# Nanobody mutations against a Caldisericota polymerase beta nucleotidyltransferase domain-containing protein

Target sequence: MEEIKKITKILLKKRFITFAILFGSFATHKAKETSDIDLGIFLKKNLTILDLGELVSELETITKRQIDIVTLNKLYEENPSFAYSIITTGKVLFTKDKNALSEYKTKVFLYYFDFKPTLRLINEAFIKRISEGRIGDRNYTG

Starting nanobody (numbered sequentially, not by an antibody scheme): QVQLQESGGGLVQPGGSLRLSCAASGTTSSGIGMGWYRQAPGKERELVASIVFGRHTKYAESVEGRFTISRDNVKNTLYLQMNSLKPEDTAMYYCRDIFLDSWGQGTQVTVSS

Here is the predicted structure of the unmutated complex.
């Protein structure tokens, strides 16, 4: 718990991170003394391998645990099952943009259920309406 | 914020059935992505079933064919029908709004003879 609060503070200060999700054993309340900390981060811009390595090193110094970082930005395209697992079992540590997070969860659901061709055709405003709960306001059959 | 309240747990014999309910209240509940989760003592919390866009369901392999997730949009209530219950299904069961990352308090299910 205390390690997660320290991680969250550090990640919040990184201007290039829009939101972060804790997953794995720490998110499912099964972490052990030797457990790794698994983090998904959504970036405003691509980071170099060196930049990611510096972030991992900073977090490992503070927590004294192995830190695994996954970049979330295209994960739903590359590994929809993994992306689905992260959003369904993970814990959102923070978001600086609630619309971006909701849109991401929507894309994960669409890609996981094999709707990716349809997603290319979906208007950005429509995706934001779903993500903000506007579909529920219209009493869709869902 | 959405408020979630589970009910329907209890003690049941192997082979029995229970129906869990999760009443959602609040001004912003979307119901777009909802799930049932469980945690047995000493085990990780696991996803049991999810329902997305009101119709796309996913189940853990251990419960497929025995459990059914559904949602009543009029009552704003999520259900988990649990049939053919086994001792291995004993756990605290939680509902969650995945979009809002909101959790209920949980309801205990105990399957024992």
């Amino acid at each position: 718990m205390e390690e997660i609060k320290k991680i969250t503070k550090i990640l919040l200060k990184k201007r290039f991170i829009t939101f972060a999700i804790l997953f794995g054993s720490f998110a499912t309340h099964k972490a052990k003394e030797t457990s790794d900390i698994d983090l998904g981060i959504f970036l405003k811009k691509n980071l170099t391998i060196l930049d990611l390595g510096e972030l991992v090193s900073e977090l490992e110094t503070i927590t004294k645990r192995q830190i695994d970082i996954v970049t979330l930005n295209k994960l739903y395209e590359e590994n929809p099952s993994f992306a689905y697992s992260i959003i369904t079992t993970g814990k959102v540590l923070f978001t600086k943009d609630k619309n971006a997070l909701s849109e991401y969860k929507t894309k994960v659901f669409l890609y996981y259920f094999d709707f990716k061709p349809t997603l290319r055709l979906i208007n950005e405003a429509f995706i934001k309406r779903i993500s903000e709960g506007r579909i529920g306001d219209r009493n869709y059959t869902g | 914020q959405v408020q979630l309240q589970e009910s329907g747990g209890g003690l049941v014999q192997p082979g029995g059935s229970l129906r869990l309910s999760c009443a959602a209240s609040g001004t912003t509940s979307s119901g777009i992505g909802m799930g049932w989760y469980r945690q047995a003592p000493g085990k990780e919390r696991e996803l049991v079933a999810s329902i997305v866009f009101g119709r796309h369901t996913k189940y853990a392999e251990s419960v497929e064919g025995r459990f059914t997730i559904s949602r009543d949009n009029v009552k704003n209530t999520l259900y988990l029908q649990m049939n053919s219950l086994k001792p291995e299904d004993t756990a605290m069961y939680y509902c969650r709004d995945i979009f809002l990352d909101s959790w209920g308090q949980g309801t205990q299910v105990t399957v024992s003879s």

All structures and outcomes below were computed, and none was measured experimentally.

## 1. I98V

I98V, in CDR3, was predicted to diminish binding. The parent's isoleucine lay against target T88, and its backbone hydrogen-bonded to target K105. The candidate could not be docked reliably, but valine is one carbon shorter and may have filled the site less well.

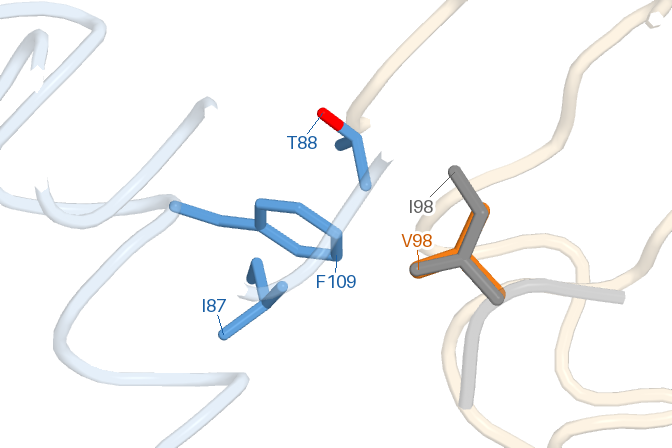
I98V near target I87, T88 and F109, with the old side chain in gray, the new one in orange and target residues in blue. The close-ups each come from a single predicted structure, whose polar contacts are dashed; some don't hold up in repeat predictions, and the text doesn't count them.

## 2. D101L

The CDR3 mutation D101L ranked worse than the parent. The aspartate had only grazed target V92 and K105, and the leucine candidate yielded no dependable pose. Removing a negative charge near a lysine may have been unfavorable, although such faint contacts were weak evidence.

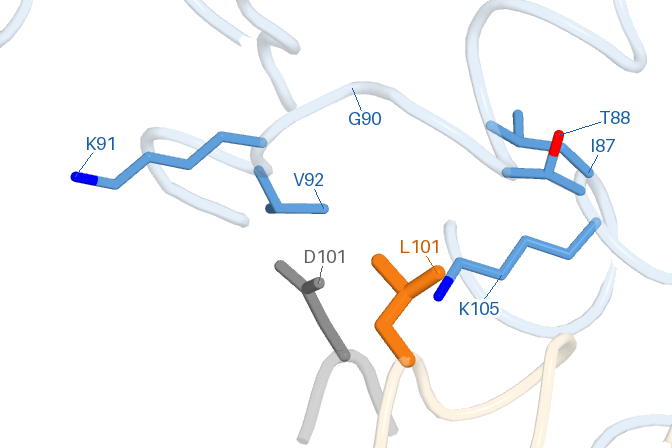
D101L with target I87, V92 and K105.

## 3. S50A

Predicted affinity fell with S50A, in CDR2. The serine hydroxyl had formed a hydrogen bond with target Y84. The new binding mode was uncertain, but alanine presumably gave up that bond while offering little packing in return.

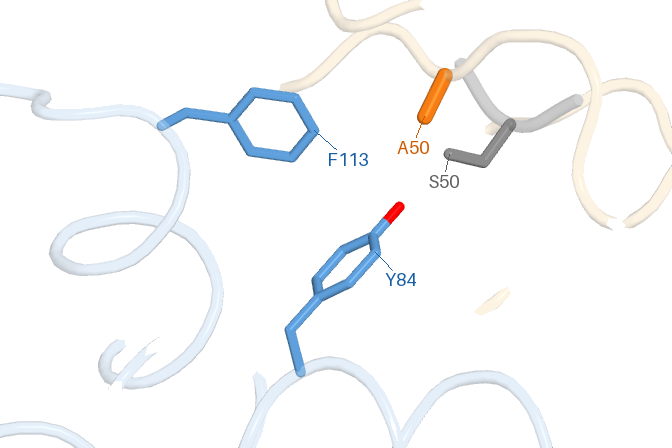
S50A beside target Y84 and F113.

## 4. S50I

S50I was predicted to boost binding, and this candidate became the parent. Isoleucine exchanged the hydrogen bond to target Y84 for packing against target Y84 and F109, while binder F53 gained a contact with target T106. Unlike alanine, it was apparently large enough to repay the lost bond with nonpolar contact to the aromatic rings.

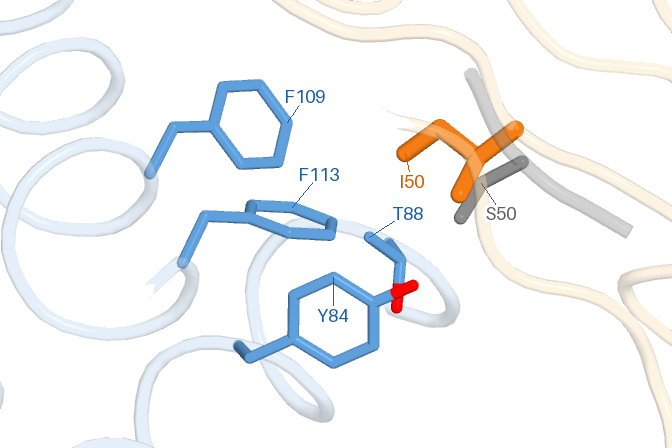
S50I among target Y84, T88, F109 and F113.

## 5. V52G

V52G, in CDR2, was far inferior by the score. The valine had rested on target F109 and F113, which lie one helical turn apart. No reliable complex emerged with glycine, which probably left these rings uncovered and may also have loosened the loop.

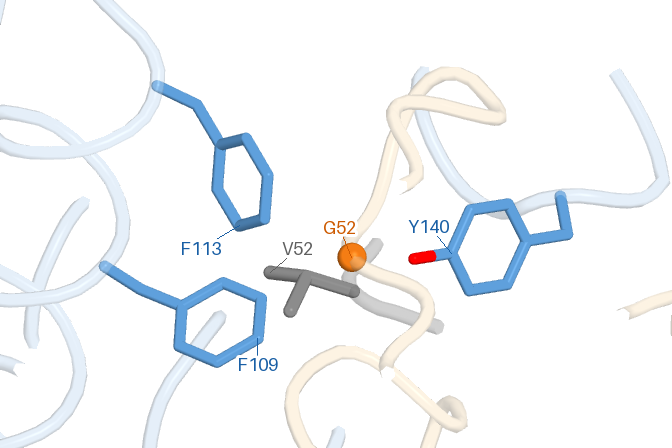
V52G near target F109 and F113.

## 6. I98H

I98H was predicted to be strongly deleterious. In the current parent, I98 packed against target F109 and kept its backbone hydrogen bond to target K105. The candidate's placement was unresolved, but a flat, polar imidazole was plausibly a poor substitute for an aliphatic group at this site.

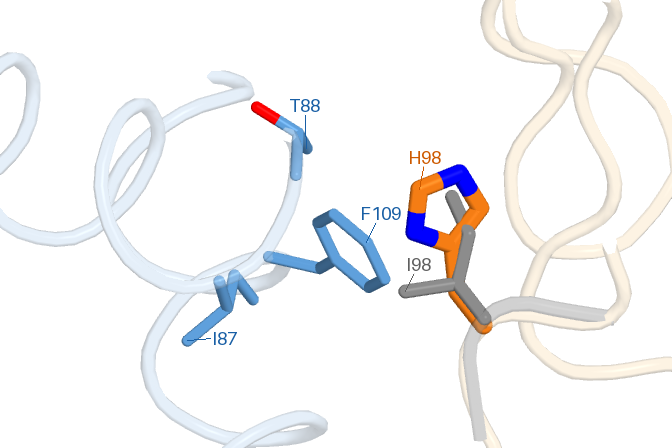
I98H laid onto the parent's pose, with target I87, T88 and F109.

## 7. H56Y

With H56Y, in CDR2, predicted affinity rose, and the mutation was carried forward. Tyrosine lay against target F113 and F115, as histidine had, and elsewhere binder D101 formed a salt bridge with target K105. The larger, less polar ring may have suited the phenylalanines better, although its effect could not be separated from that of the new bridge.

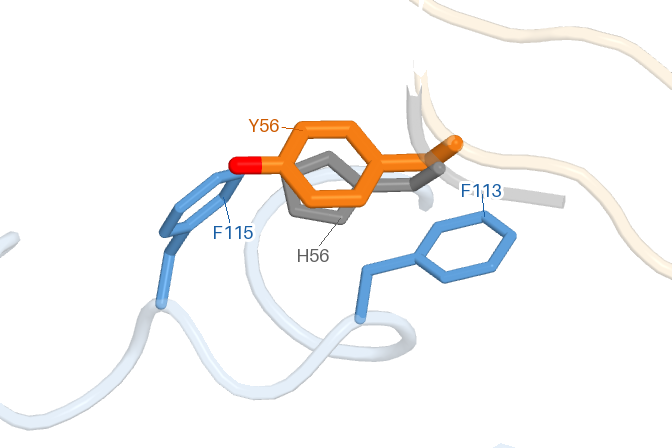
H56Y beside target F113 and F115.

## 8. I98G

I98G ranked far worse than the parent. It removed the side chain that met target F109, and no trustworthy pose was found. Glycine can still form a backbone hydrogen bond like the one to target K105, so this result, together with valine and histidine, suggested that isoleucine's size and shape mattered.

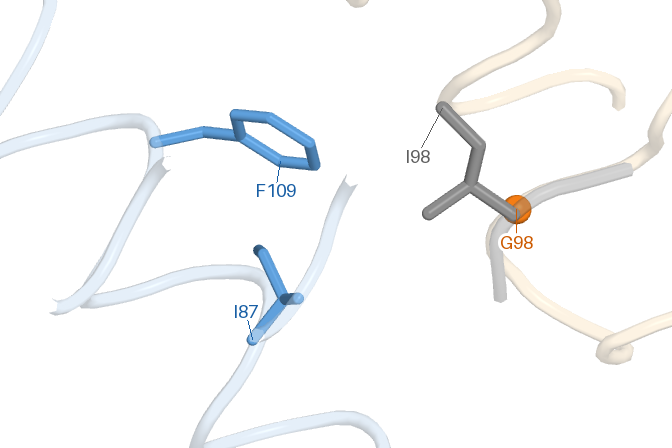
I98G superimposed on the parent's pose, with target I87 and F109.

## 9. G54Y

The CDR2 mutation G54Y was predicted to be neutral, and the parent was kept. Neither glycine nor tyrosine touched the target consistently, so the added ring seemed to have no partner. The pose shifted, and binder framework residue E44 lost its hydrogen bond and packing with target T28 at no evident net cost.

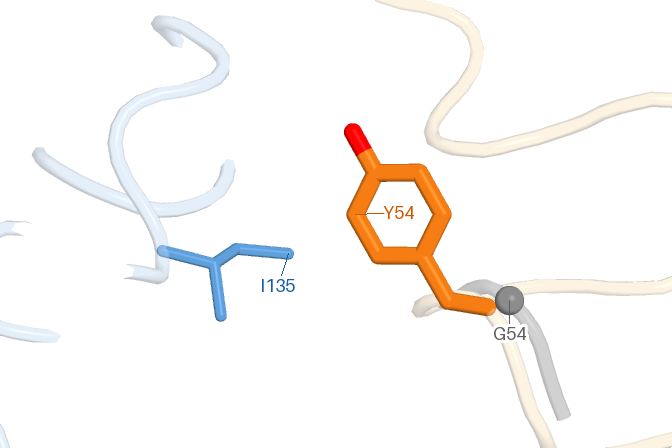
G54Y with target I135.

## 10. Y56R

Y56R was inferior to the parent by the score. Arginine still lay against target F113 and F115 and added a hydrogen bond to the F113 backbone, in a shifted pose. The extra bond was not enough, perhaps because a flexible, charged chain matched this aromatic surface less well than tyrosine did.

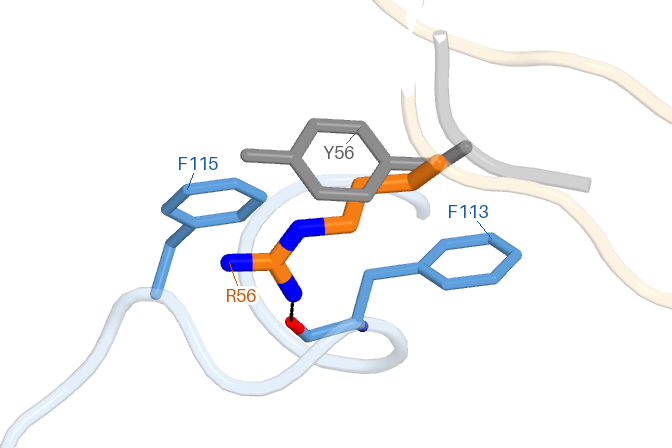
Y56R next to target F113 and F115.

## 11. T57G

Predicted affinity fell sharply with T57G, in CDR2. Threonine had only brushed target F113, and glycine made no lasting contact. Binder K58 gained a hydrogen bond to target Y112, while the salt bridge between binder D101 and target K105 disappeared. These changes did not readily explain so large a drop; the β-branched threonine may have steadied the CDR2 backbone.

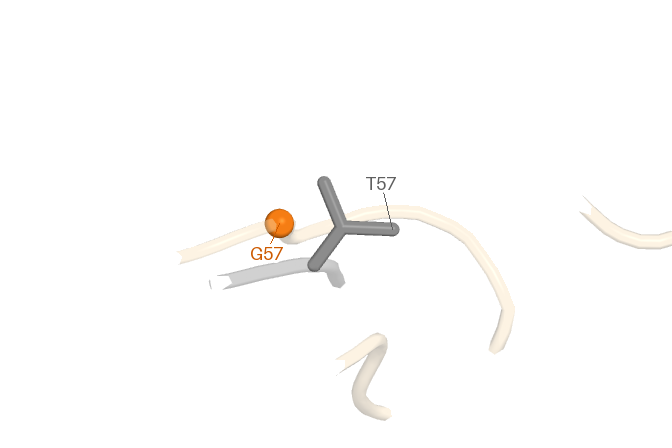
T57G, with no target residue close enough to be drawn.

## 12. D101M

D101M was predicted to diminish binding greatly. The aspartate now formed a salt bridge with target K105, which uncharged methionine could not reproduce, and the candidate had no well-defined pose. As with leucine earlier, a nonpolar side chain appeared ill suited to a position near this lysine.

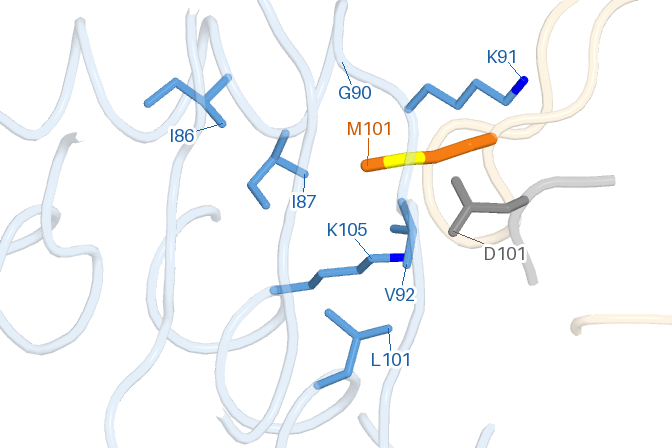
D101M with target I87, V92 and K105.

## 13. R96W

R96W, at the base of CDR3, ranked far worse. Arginine had hydrogen-bonded to the backbone of target T88. The tryptophan candidate could not be placed with confidence; its bulky, rigid ring probably lacked the reach and flexibility to make the same bond.

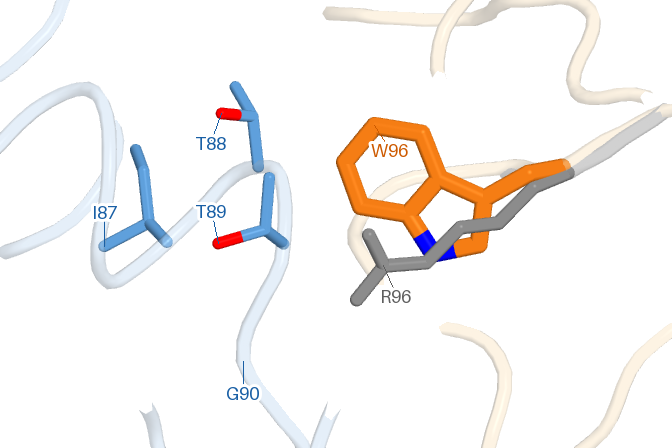
R96W overlaid on the parent's pose, near target I87, T88, T89 and G90.

## 14. F53G

The CDR2 mutation F53G was predicted to be highly deleterious. The phenylalanine had nestled among target T106, F109, L110, F115 and I130, a largely hydrophobic patch. Glycine gave no credible docking, most likely because it left that patch empty.

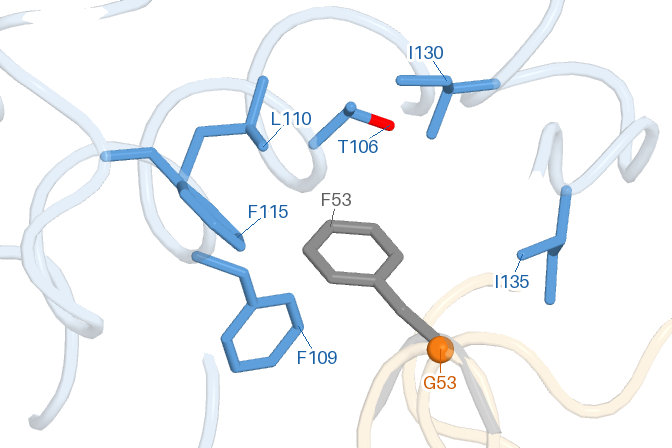
F53G laid onto the parent's pose, with target T106, F109, L110, F115 and I130.

## 15. F99I

F99I, in CDR3, was superior by the score and gave the new parent. Like phenylalanine, isoleucine packed against target S102, K105, T106 and F109, along one face of a helix. The pose shifted: binder E44 gained contact with target H29 but lost its hydrogen bond to target T28, and binder D101 lost its salt bridge to target K105. The compact side chain may have fitted the helix better, though the contacts alone did not account for the gain. That salt bridge was evidently not indispensable.

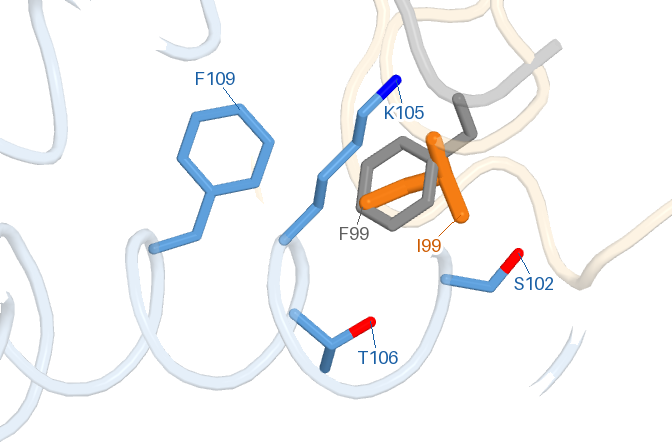
F99I against target S102, K105, T106 and F109.

## 16. I50S

The reversion I50S was predicted to diminish binding. In a shifted pose, serine recovered the hydrogen bond to target Y84 but gave up isoleucine's packing on target F109. This agreed with the earlier S50I result and suggested that nonpolar bulk was worth more here than the polar bond.

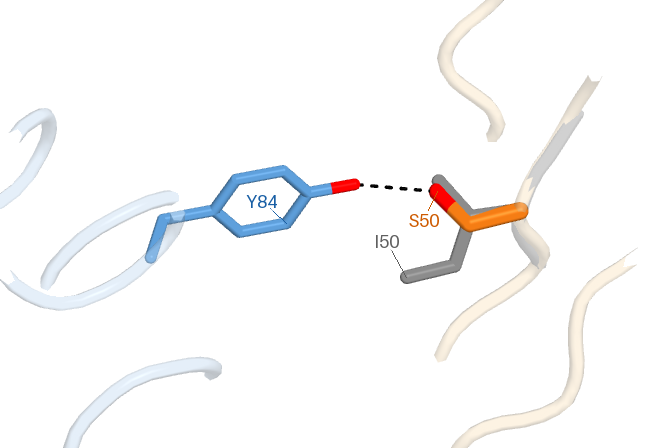
I50S near target Y84, with the parent laid onto the new pose.

## 17. T28S

T28S, in the binder's CDR1, ranked about the same as the parent and was not adopted. Threonine had no persistent contact with the target, and serine only skimmed target R134 and D137 after a shift in pose. The position seemed too peripheral for a methyl group to matter.

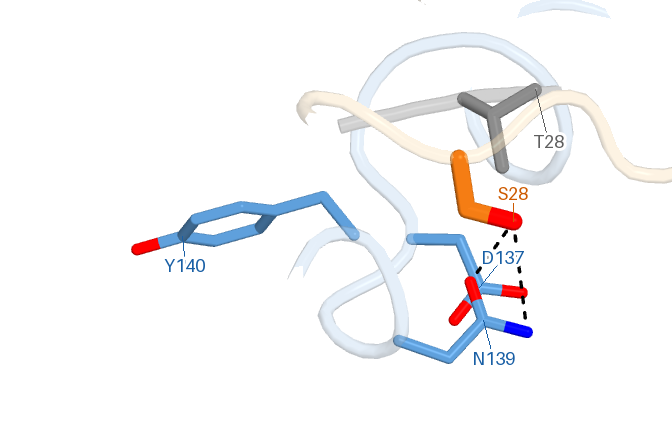
Binder T28S near target D137, N139 and Y140, with the parent laid onto the new pose.

## Final design and the target's preferences

The best design, S50I/H56Y/F99I, ranked far better than the starting nanobody and had a confidently predicted interface.

Final sequence: QVQLQESGGGLVQPGGSLRLSCAASGTTSSGIGMGWYRQAPGKERELVAIIVFGRYTKYAESVEGRFTISRDNVKNTLYLQMNSLKPEDTAMYYCRDIILDSWGQGTQVTVSS

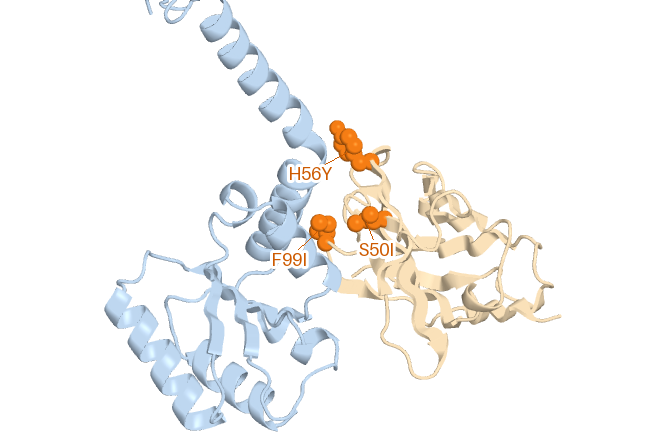
The final complex, with the target in pale blue, the binder in pale orange and the side chains changed by S50I/H56Y/F99I as orange spheres.

The predictions favored close hydrophobic packing on the target helix running through S102 to D114. Target F109 was the hub, met by binder I50, V52, F53, I98 and I99. Branched aliphatic side chains were preferred at binder positions 50, 52, 98 and 99, and a large hydrophobic ring at 53. At binder position 56, tyrosine outranked histidine and arginine; in the final model it lay against target F113 and hydrogen-bonded to target D114.

Polar contacts bordered this core. Binder R96 hydrogen-bonded to the backbone of target T88 and was preferred to tryptophan, although it ended up near the like charge of target K105. The backbone of binder I98 also bonded to that lysine. Binder Y37, E44 and K58 contacted the target but were never varied.

The models argued against glycine at binder positions 52, 53, 57 and 98, against shortening I98 or making it polar, and against replacing D101 with a nonpolar residue. They also disfavored trading hydrophobic fit for a hydrogen bond at binder positions 50 and 56, while the mutations tried at the peripheral positions 28 and 54 offered no predicted benefit.